Scientist: The target is a DUF4176 domain-containing protein from Bacilli: MDKTSLLPIGSVVYLNEGIIPLMIVARQPIIRIDNEECYLDYAAINQMTGLINVQEFAYFNNEDIRDVVYTGYVGENEERTLAALKEWVMKNKNVSKGKVSDVIAN

The starting nanobody, numbered sequentially rather than by an antibody scheme, is: EVQLVESGGGLVQPGRSLTLSCAASGFTFTDYAMGWYRQAPGKQRELVAAITIGGTNYADSVKGRFTISRDNAKNSIYLQMNSLRPEDTALYYCAAESYTLLTSYWGQGTQVTVSS

A model of the two together, with the target as the first chain:
């Protein structure tokens, strides 16, 4: 699987050992852990209830996904969007990619 | 103190039934999605059944044979396992996942062994 390929916004997934379906609402979010900026592949909310707490998102990467239940809307700008996100990573190598374990531990 | 305590496991013959129970304490029960997972020796832990505000969900291998249920008054979930097969042999775990996505809890498991 291409680990640089990102699911569309609105996709619904289950994570490894997850019970709650998650809806992807951000791709390549930048977050701060211990005063260090990092990025992950996705931020998501509870698909069943929506955003219960406006400060609480699940953050994860492609390898953390067990199942893709629904693939979100793919508009005419999708290719350009993915290219721009990939270019950002290539231009910002000083921002490391985070892991789910880093986010959960904090 | 949070506790998830599974019970009801045992040794049974193929084709028979068992009911697993999980009693929860130490958290607001209705704020959590609940599920049963199982882990056979040498295998990854897998979701068997889940019960959420959106309904129930089952692994394909158990659909039609297993039924998850929830009793909020008793802070408990149950797994009715019918038509048991040797491949259902595993350690069965109760799990809880907060709808805010912040916390999850696991029980210590109850063994189910299906053999002649």
């Amino acid at each position: 699987m291409d680990k640089t390929s990102l699911l569309p916004i609105g996709s619904v997934v289950y994570l490894n050992e997850g019970i709650i379906p998650l809806m992807i609402v951000a791709r390549q979010p930048i977050i701060r852990i211990d005063n260090e900026e990092c990025y992950l592949d996705y931020a998501a909310i509870n698909q069943m209830t929506g955003l219960i707490n406006v400060q609480e998102f699940a953050y994860f990467n492609n390898e953390d996904i067990r199942d893709v239940v629904y693939t979100g809307y793919v508009g005419e700008n999708e290719e350009r969007t993915l290219a721009a996100l990939k270019e950002w990573v290539m231009k910002n190598k000083n921002v490391s990619k985070g892991k789910v374990s880093d986010v959960i531990a904090n | 103190e949070v506790q998830l305590v599974e019970s009801g496991g045992g040794l049974v013959q193929p084709g028979r039934s068992l009911t697993l129970s999980c009693a929860a304490s130490g958290f607001t029960f209705t704020d959590y999605a609940m599920g049963w997972y199982r882990q056979a020796p040498g295998k990854q832990r897998e979701l068997v059944a889940a019960i959420t505000i959106g309904g129930t969900n089952y692994a394909d291998s158990v659909k039609g044979r297993f039924t998850i249920s929830r009793d909020n008054a008793k802070n408990s979930i149950y797994l009715q396992m019918n038509s048991l097969r040797p491949e259902d042999t595993a350690l069965y775990y109760c799990a809880a996942e907060s709808y805010t996505l912040l916390t999850s809890y696991w029980g210590q498991g109850t063994q189910v062994t299906v053999s002649s």

Colleague: All structures here, and all verdicts on whether a replacement helps, harms or preserves binding, are computed rather than measured.

Scientist: The first trial is T30→S, at a binder CDR1 position with no lasting target contact. What happens?

Colleague: The predicted effect is neutral, so the starting nanobody remains the working design. Serine finds no partner either.

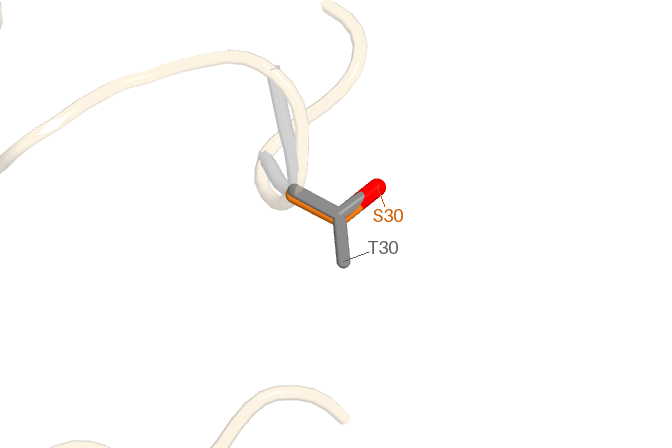
T30→S, with no target residue near enough to draw; close-ups show old side chains in gray, new ones in orange and target residues in blue. Each close-up shows one of several predicted models, with close polar atoms joined by dashes; the text follows the consensus of the predictions, so the two can differ.

Scientist: In CDR3, E97 lies against target I19 and I20 and hydrogen-bonds to their backbone. What about E97→W?

Colleague: It is disfavored by the calculation, and E97 stays. No reliable binding arrangement emerges. Tryptophan probably crowds the site, and it cannot accept backbone hydrogen bonds as a carboxylate does.

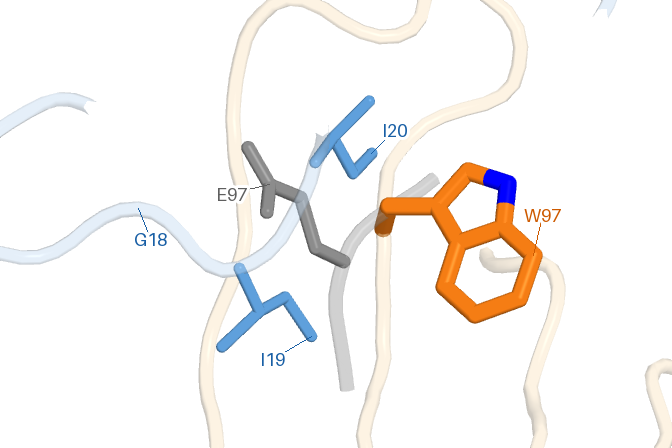
E97→W beside target G18, I19 and I20.

Scientist: And L101→S, where the CDR3 leucine has no consistent contact?

Colleague: It is predicted to strengthen binding and enters the working design. Serine rests against target E56, and neighboring binder L102 now meets target I20, L22 and A58. The smaller residue may let the loop settle closer.

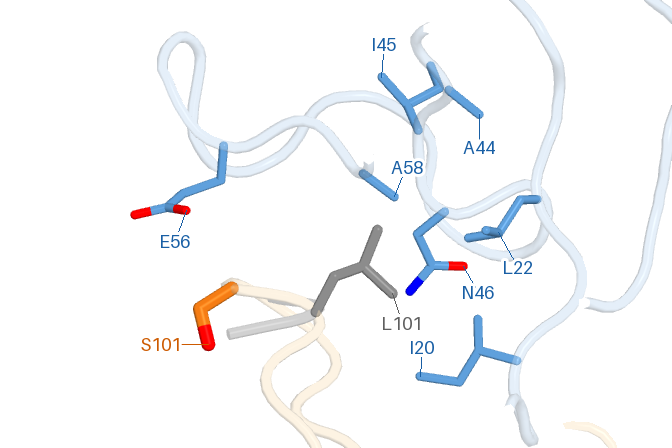
L101→S with target residues including I20, L22, E56 and A58.

Scientist: Next come A33→G, T52→D, N57→R and T100→S together. Binder A33 contacts target I19 and I20, T52 meets target M48, N57 grazes target Y14, and T100 meets target I52.

Colleague: The combination is inferior by the score and is dropped. R57 lies against target Y14, hydrogen-bonding to it and to the I19 backbone, while D52 retains target M48. However, G33 and S100 make only glancing contacts, and binder L102 loses target I20. A charge beside methionine may be costly, but no single replacement can be blamed.

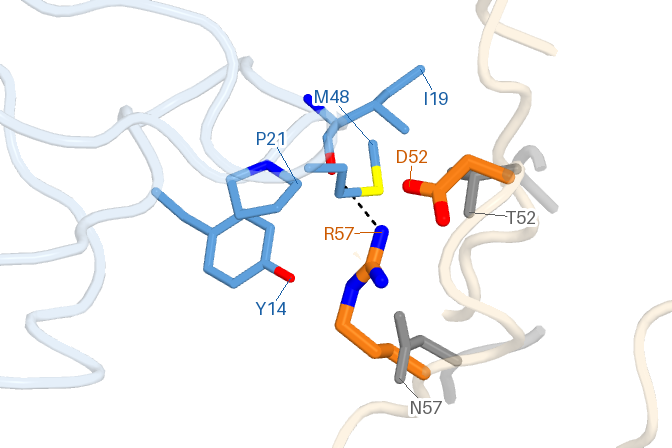
N57→R and T52→D with target Y14, I19, P21 and M48.

Scientist: What does L102→Y do? That CDR3 leucine sits on target I20, L22 and A58.

Colleague: The predicted effect is positive, and tyrosine is carried forward. It contacts target L22, I45, N46, F57 and A58 and hydrogen-bonds to the N46 backbone. Its ring plausibly covers this largely hydrophobic patch better while its hydroxyl supplies a polar anchor.

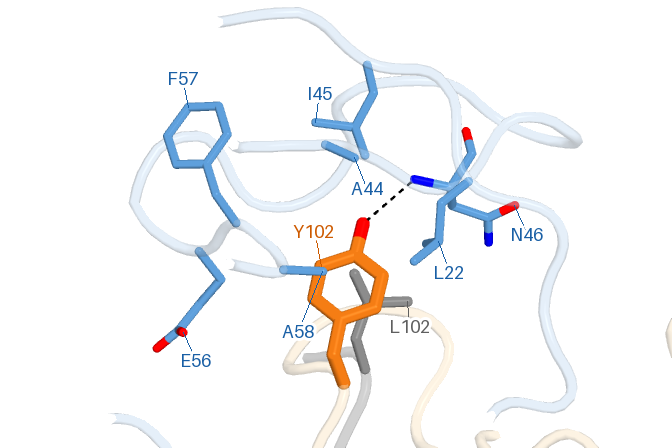
L102→Y with target residues including L22, I45, N46 and F57.

Scientist: Nearby, binder Y99 touches target I20 and M48, with a backbone hydrogen bond to target N46. How does Y99→V fare?

Colleague: It is predicted to weaken binding, so Y99 stays. Valine keeps target I20 and the hydrogen bond but loses M48, probably because it is too short to span both side chains.

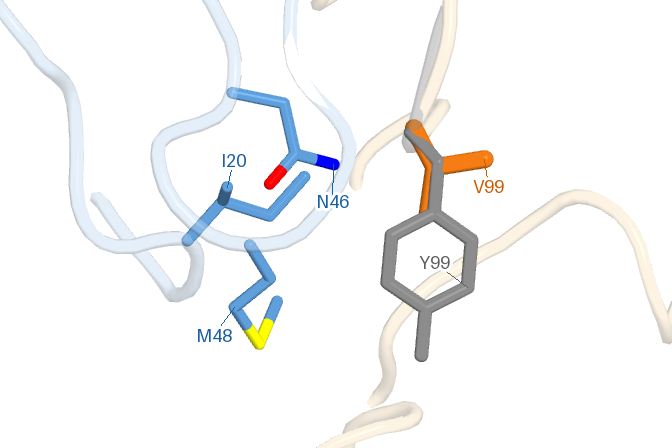
Y99→V with target I20, N46 and M48.

Scientist: S104 in CDR3 has no regular partner on the target. What about S104→L?

Colleague: Leucine is superior by the score and joins the working design. It lies against target E17, presumably using the nonpolar stretch of that glutamate. Even a charged residue offers some surface for packing.

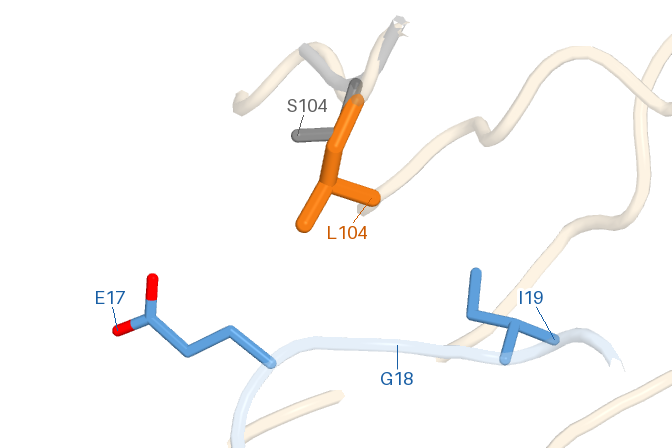
S104→L beside target E17, G18 and I19.

Scientist: Now take A33→V, Y99→P, Y102→E and L104→D. On the target, the old residues touch I19 and I20, I20 and M48, the patch around L22, and E17, respectively.

Colleague: The set is strongly disfavored by the calculation and is discarded. The binder cannot be placed with confidence, so reasons are conjecture: proline may distort CDR3, E102 would bring charge to a hydrophobic patch, and D104 could repel target E17.

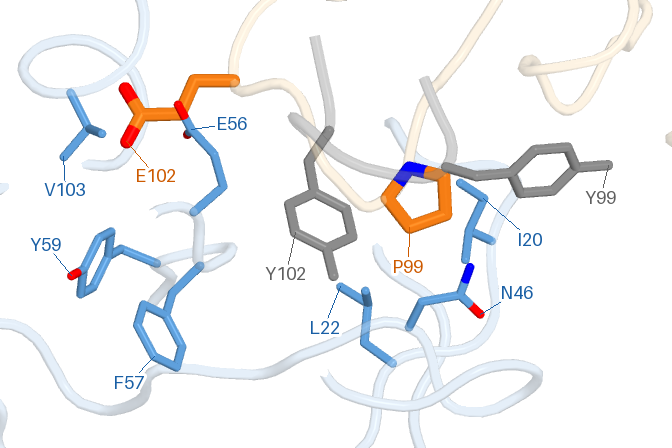
Y102→E and Y99→P laid onto the earlier design's pose, with target residues including I20, L22, N46 and F57.

Scientist: What about N57→R alone, at the CDR2 position that brushes target Y14?

Colleague: It is about level by the score, and the working design keeps asparagine. Arginine makes fuller contact with target Y14 but approaches target R66, so repulsion may offset the packing.

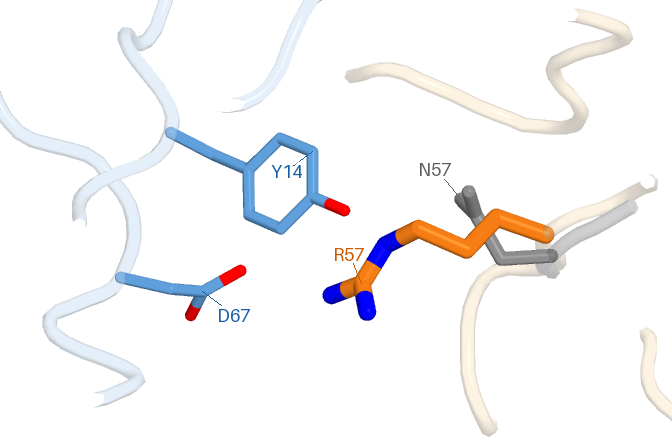
N57→R with target Y14 and D67.

Scientist: Another trial combines A33→R, I53→T, E97→D and Y102→H. Binder A33 and E97 engage target I19 and I20, I53 touches target M48, and Y102 covers the target's L22 patch.

Colleague: The predicted effect is strongly negative, and none is kept. There is no trustworthy model of the complex. Arginine may crowd the target loop, and aspartate may fall short of its backbone, but the effects cannot be separated.

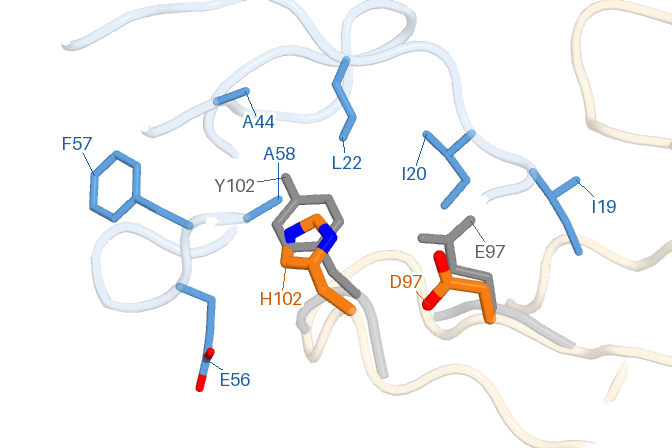
Y102→H and E97→D laid onto the earlier design's pose, with target residues including I19, I20, L22 and F57.

Scientist: Y99→W puts a larger ring where tyrosine meets target I20 and M48. What follows?

Colleague: It is inferior by the score, so tyrosine remains. Like valine, tryptophan holds target I20 and loses M48. That suggests shape matters here, since extra bulk does not preserve the bridge.

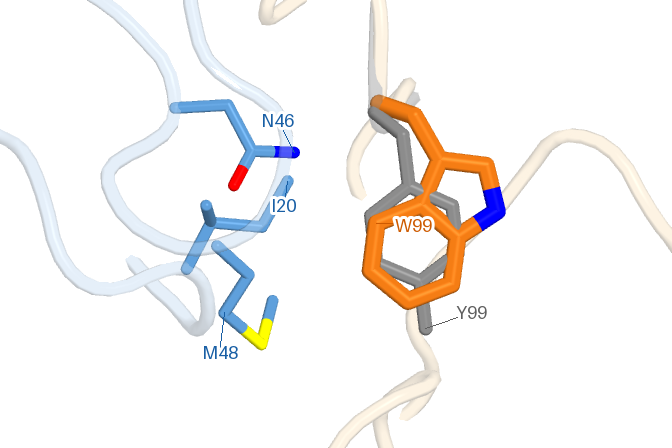
Y99→W with target I20, N46 and M48.

Scientist: Consider A33→G, G54→Q, N57→R and T100→S. A33 rests on target I19 and I20. The others only skim the target: G54 at M48, N57 at Y14, and T100 at I52, N53 and E56.

Colleague: This set is favored by the calculation, and all four enter the working design. Q54 now packs against target M48, S100 against target I52, and R57 against target Y14, still near R66. G33 just brushes target I19. The earlier combination sharing three of these had T52→D instead of G54→Q, hinting that the target's M48 region prefers neutral partners. CDR3 has also changed since then, though, so glutamine cannot take sole credit.

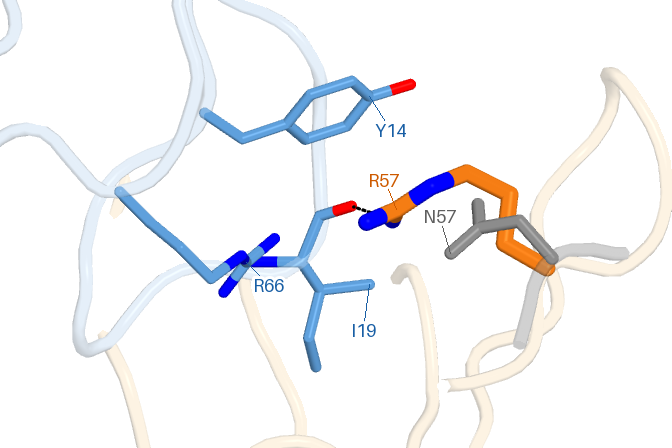
N57→R with target Y14, I19 and R66.

Scientist: What of G33→M, G35→K, S98→G and Y99→F? Both glycines lightly touch target I19, S98 grazes target I20, and Y99 spans target I20 and M48.

Colleague: Together they are predicted to weaken binding greatly and are rejected. The binder's placement becomes uncertain. Long side chains replacing the glycines may leave no room for target I19, and phenylalanine's own effect is unknown.

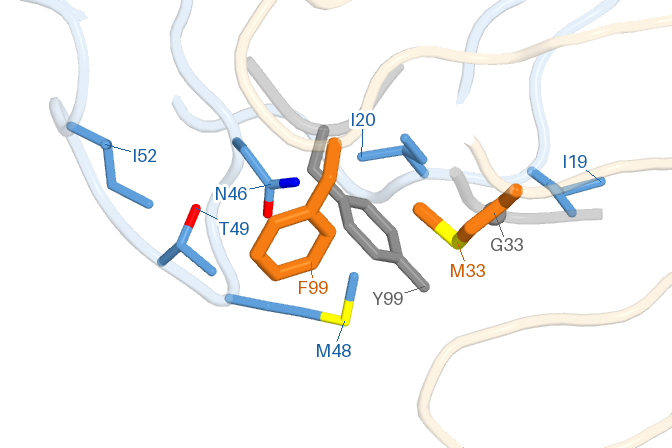
Y99→F and G33→M with target residues including I19, I20 and M48.

Scientist: Binder R57 leans on target Y14, close to target R66. Does R57→K matter?

Colleague: The calculation has no clear preference, so arginine stays. Lysine keeps the Y14 contact without the close approach to R66. The contacts do not explain why that brings no gain.

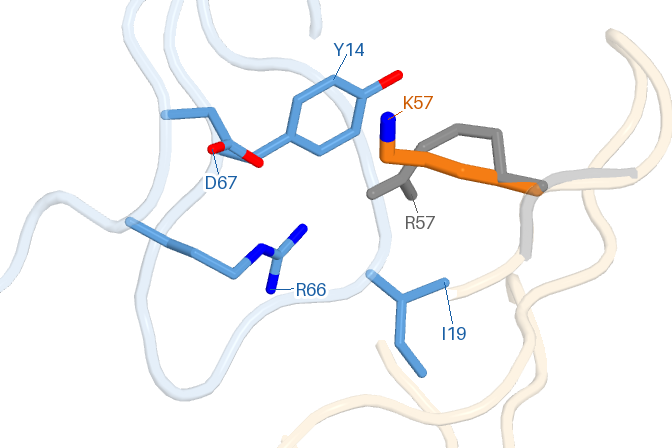
R57→K with target Y14, I19, R66 and D67.

Scientist: And S101→K, where serine sits against target E56?

Colleague: Predicted binding is essentially unchanged, and serine is retained. Lysine only skims target N53 and E56 and forms no salt bridge, so the opposite charge seems to add little.

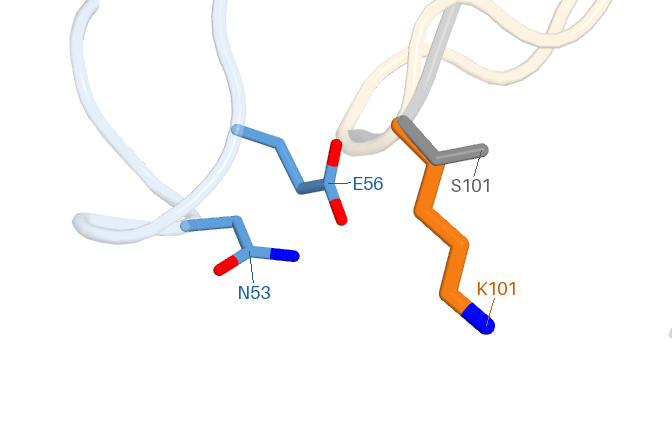
S101→K with target N53 and E56.

Scientist: Binder Y102 now touches target I20, L22, I45, N46, E56, F57 and A58, and hydrogen-bonds to the N46 backbone. How does Y102→N do?

Colleague: It is far inferior by the score and is not adopted. Asparagine hydrogen-bonds to the target F57 backbone but packs against only F57 and A58. Elsewhere, binder R57 gains a salt bridge to target D67, while binder T52 loses target M48. The new polar contacts apparently cannot make up for the ring's broad coverage.

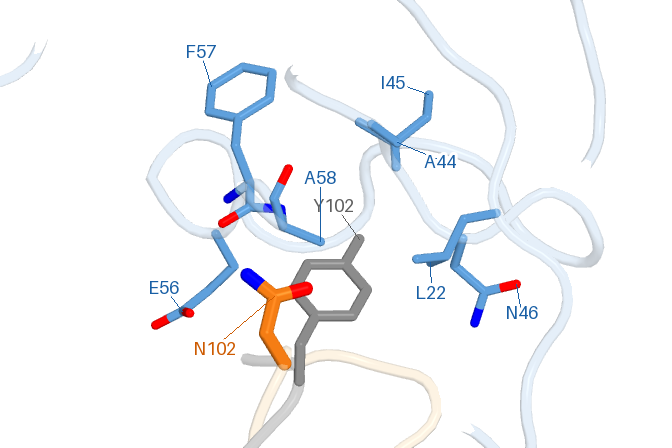
Y102→N with target residues including L22, N46, F57 and A58.

Scientist: Which design is best overall?

Colleague: The one carrying A33→G, G54→Q, N57→R, T100→S, L101→S, L102→Y and S104→L. It is far superior to the start by the score, and its interface is confidently predicted: EVQLVESGGGLVQPGRSLTLSCAASGFTFTDYGMGWYRQAPGKQRELVAAITIQGTRYADSVKGRFTISRDNAKNSIYLQMNSLRPEDTALYYCAAESYSSYTLYWGQGTQVTVSS

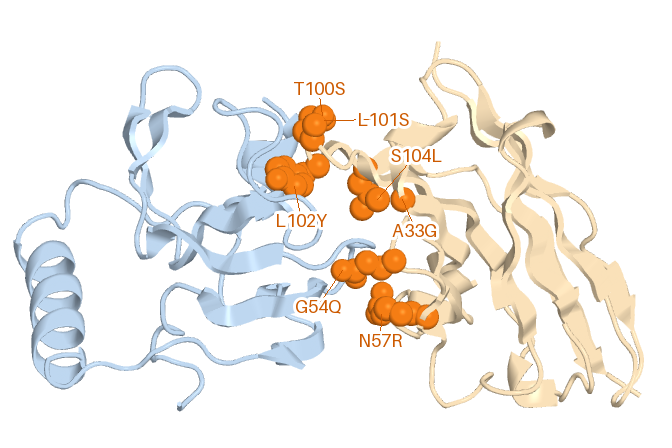
The final complex, with the target pale blue, the binder pale orange and side chains that differ from the start as orange spheres.

Scientist: So what does this target want from a binder?

Colleague: The predictions favor three CDR3 anchors: glutamate at 97 for the backbone of target I19 and I20, tyrosine at 99 to bridge target I20 and M48, and tyrosine at 102 to cover the target's L22 patch and bond to its N46 backbone. They also prefer a polar residue to leucine at 101, and leucine to serine at 104.

Around these, neutral binder residues at 52 to 54 meet target M48. Framework Y37, R45 and W106 hold the target's N16 to G18 loop, with R45 salt-bridged to E17, though these positions are untested.

The predictions disfavor tryptophan at 97, losing the bridge at 99, and trading the ring at 102 for a small polar group. Less certainly, since the evidence comes from combinations, they argue against bulk at binder positions 33 and 35 and new acidic residues at 52, 102 and 104.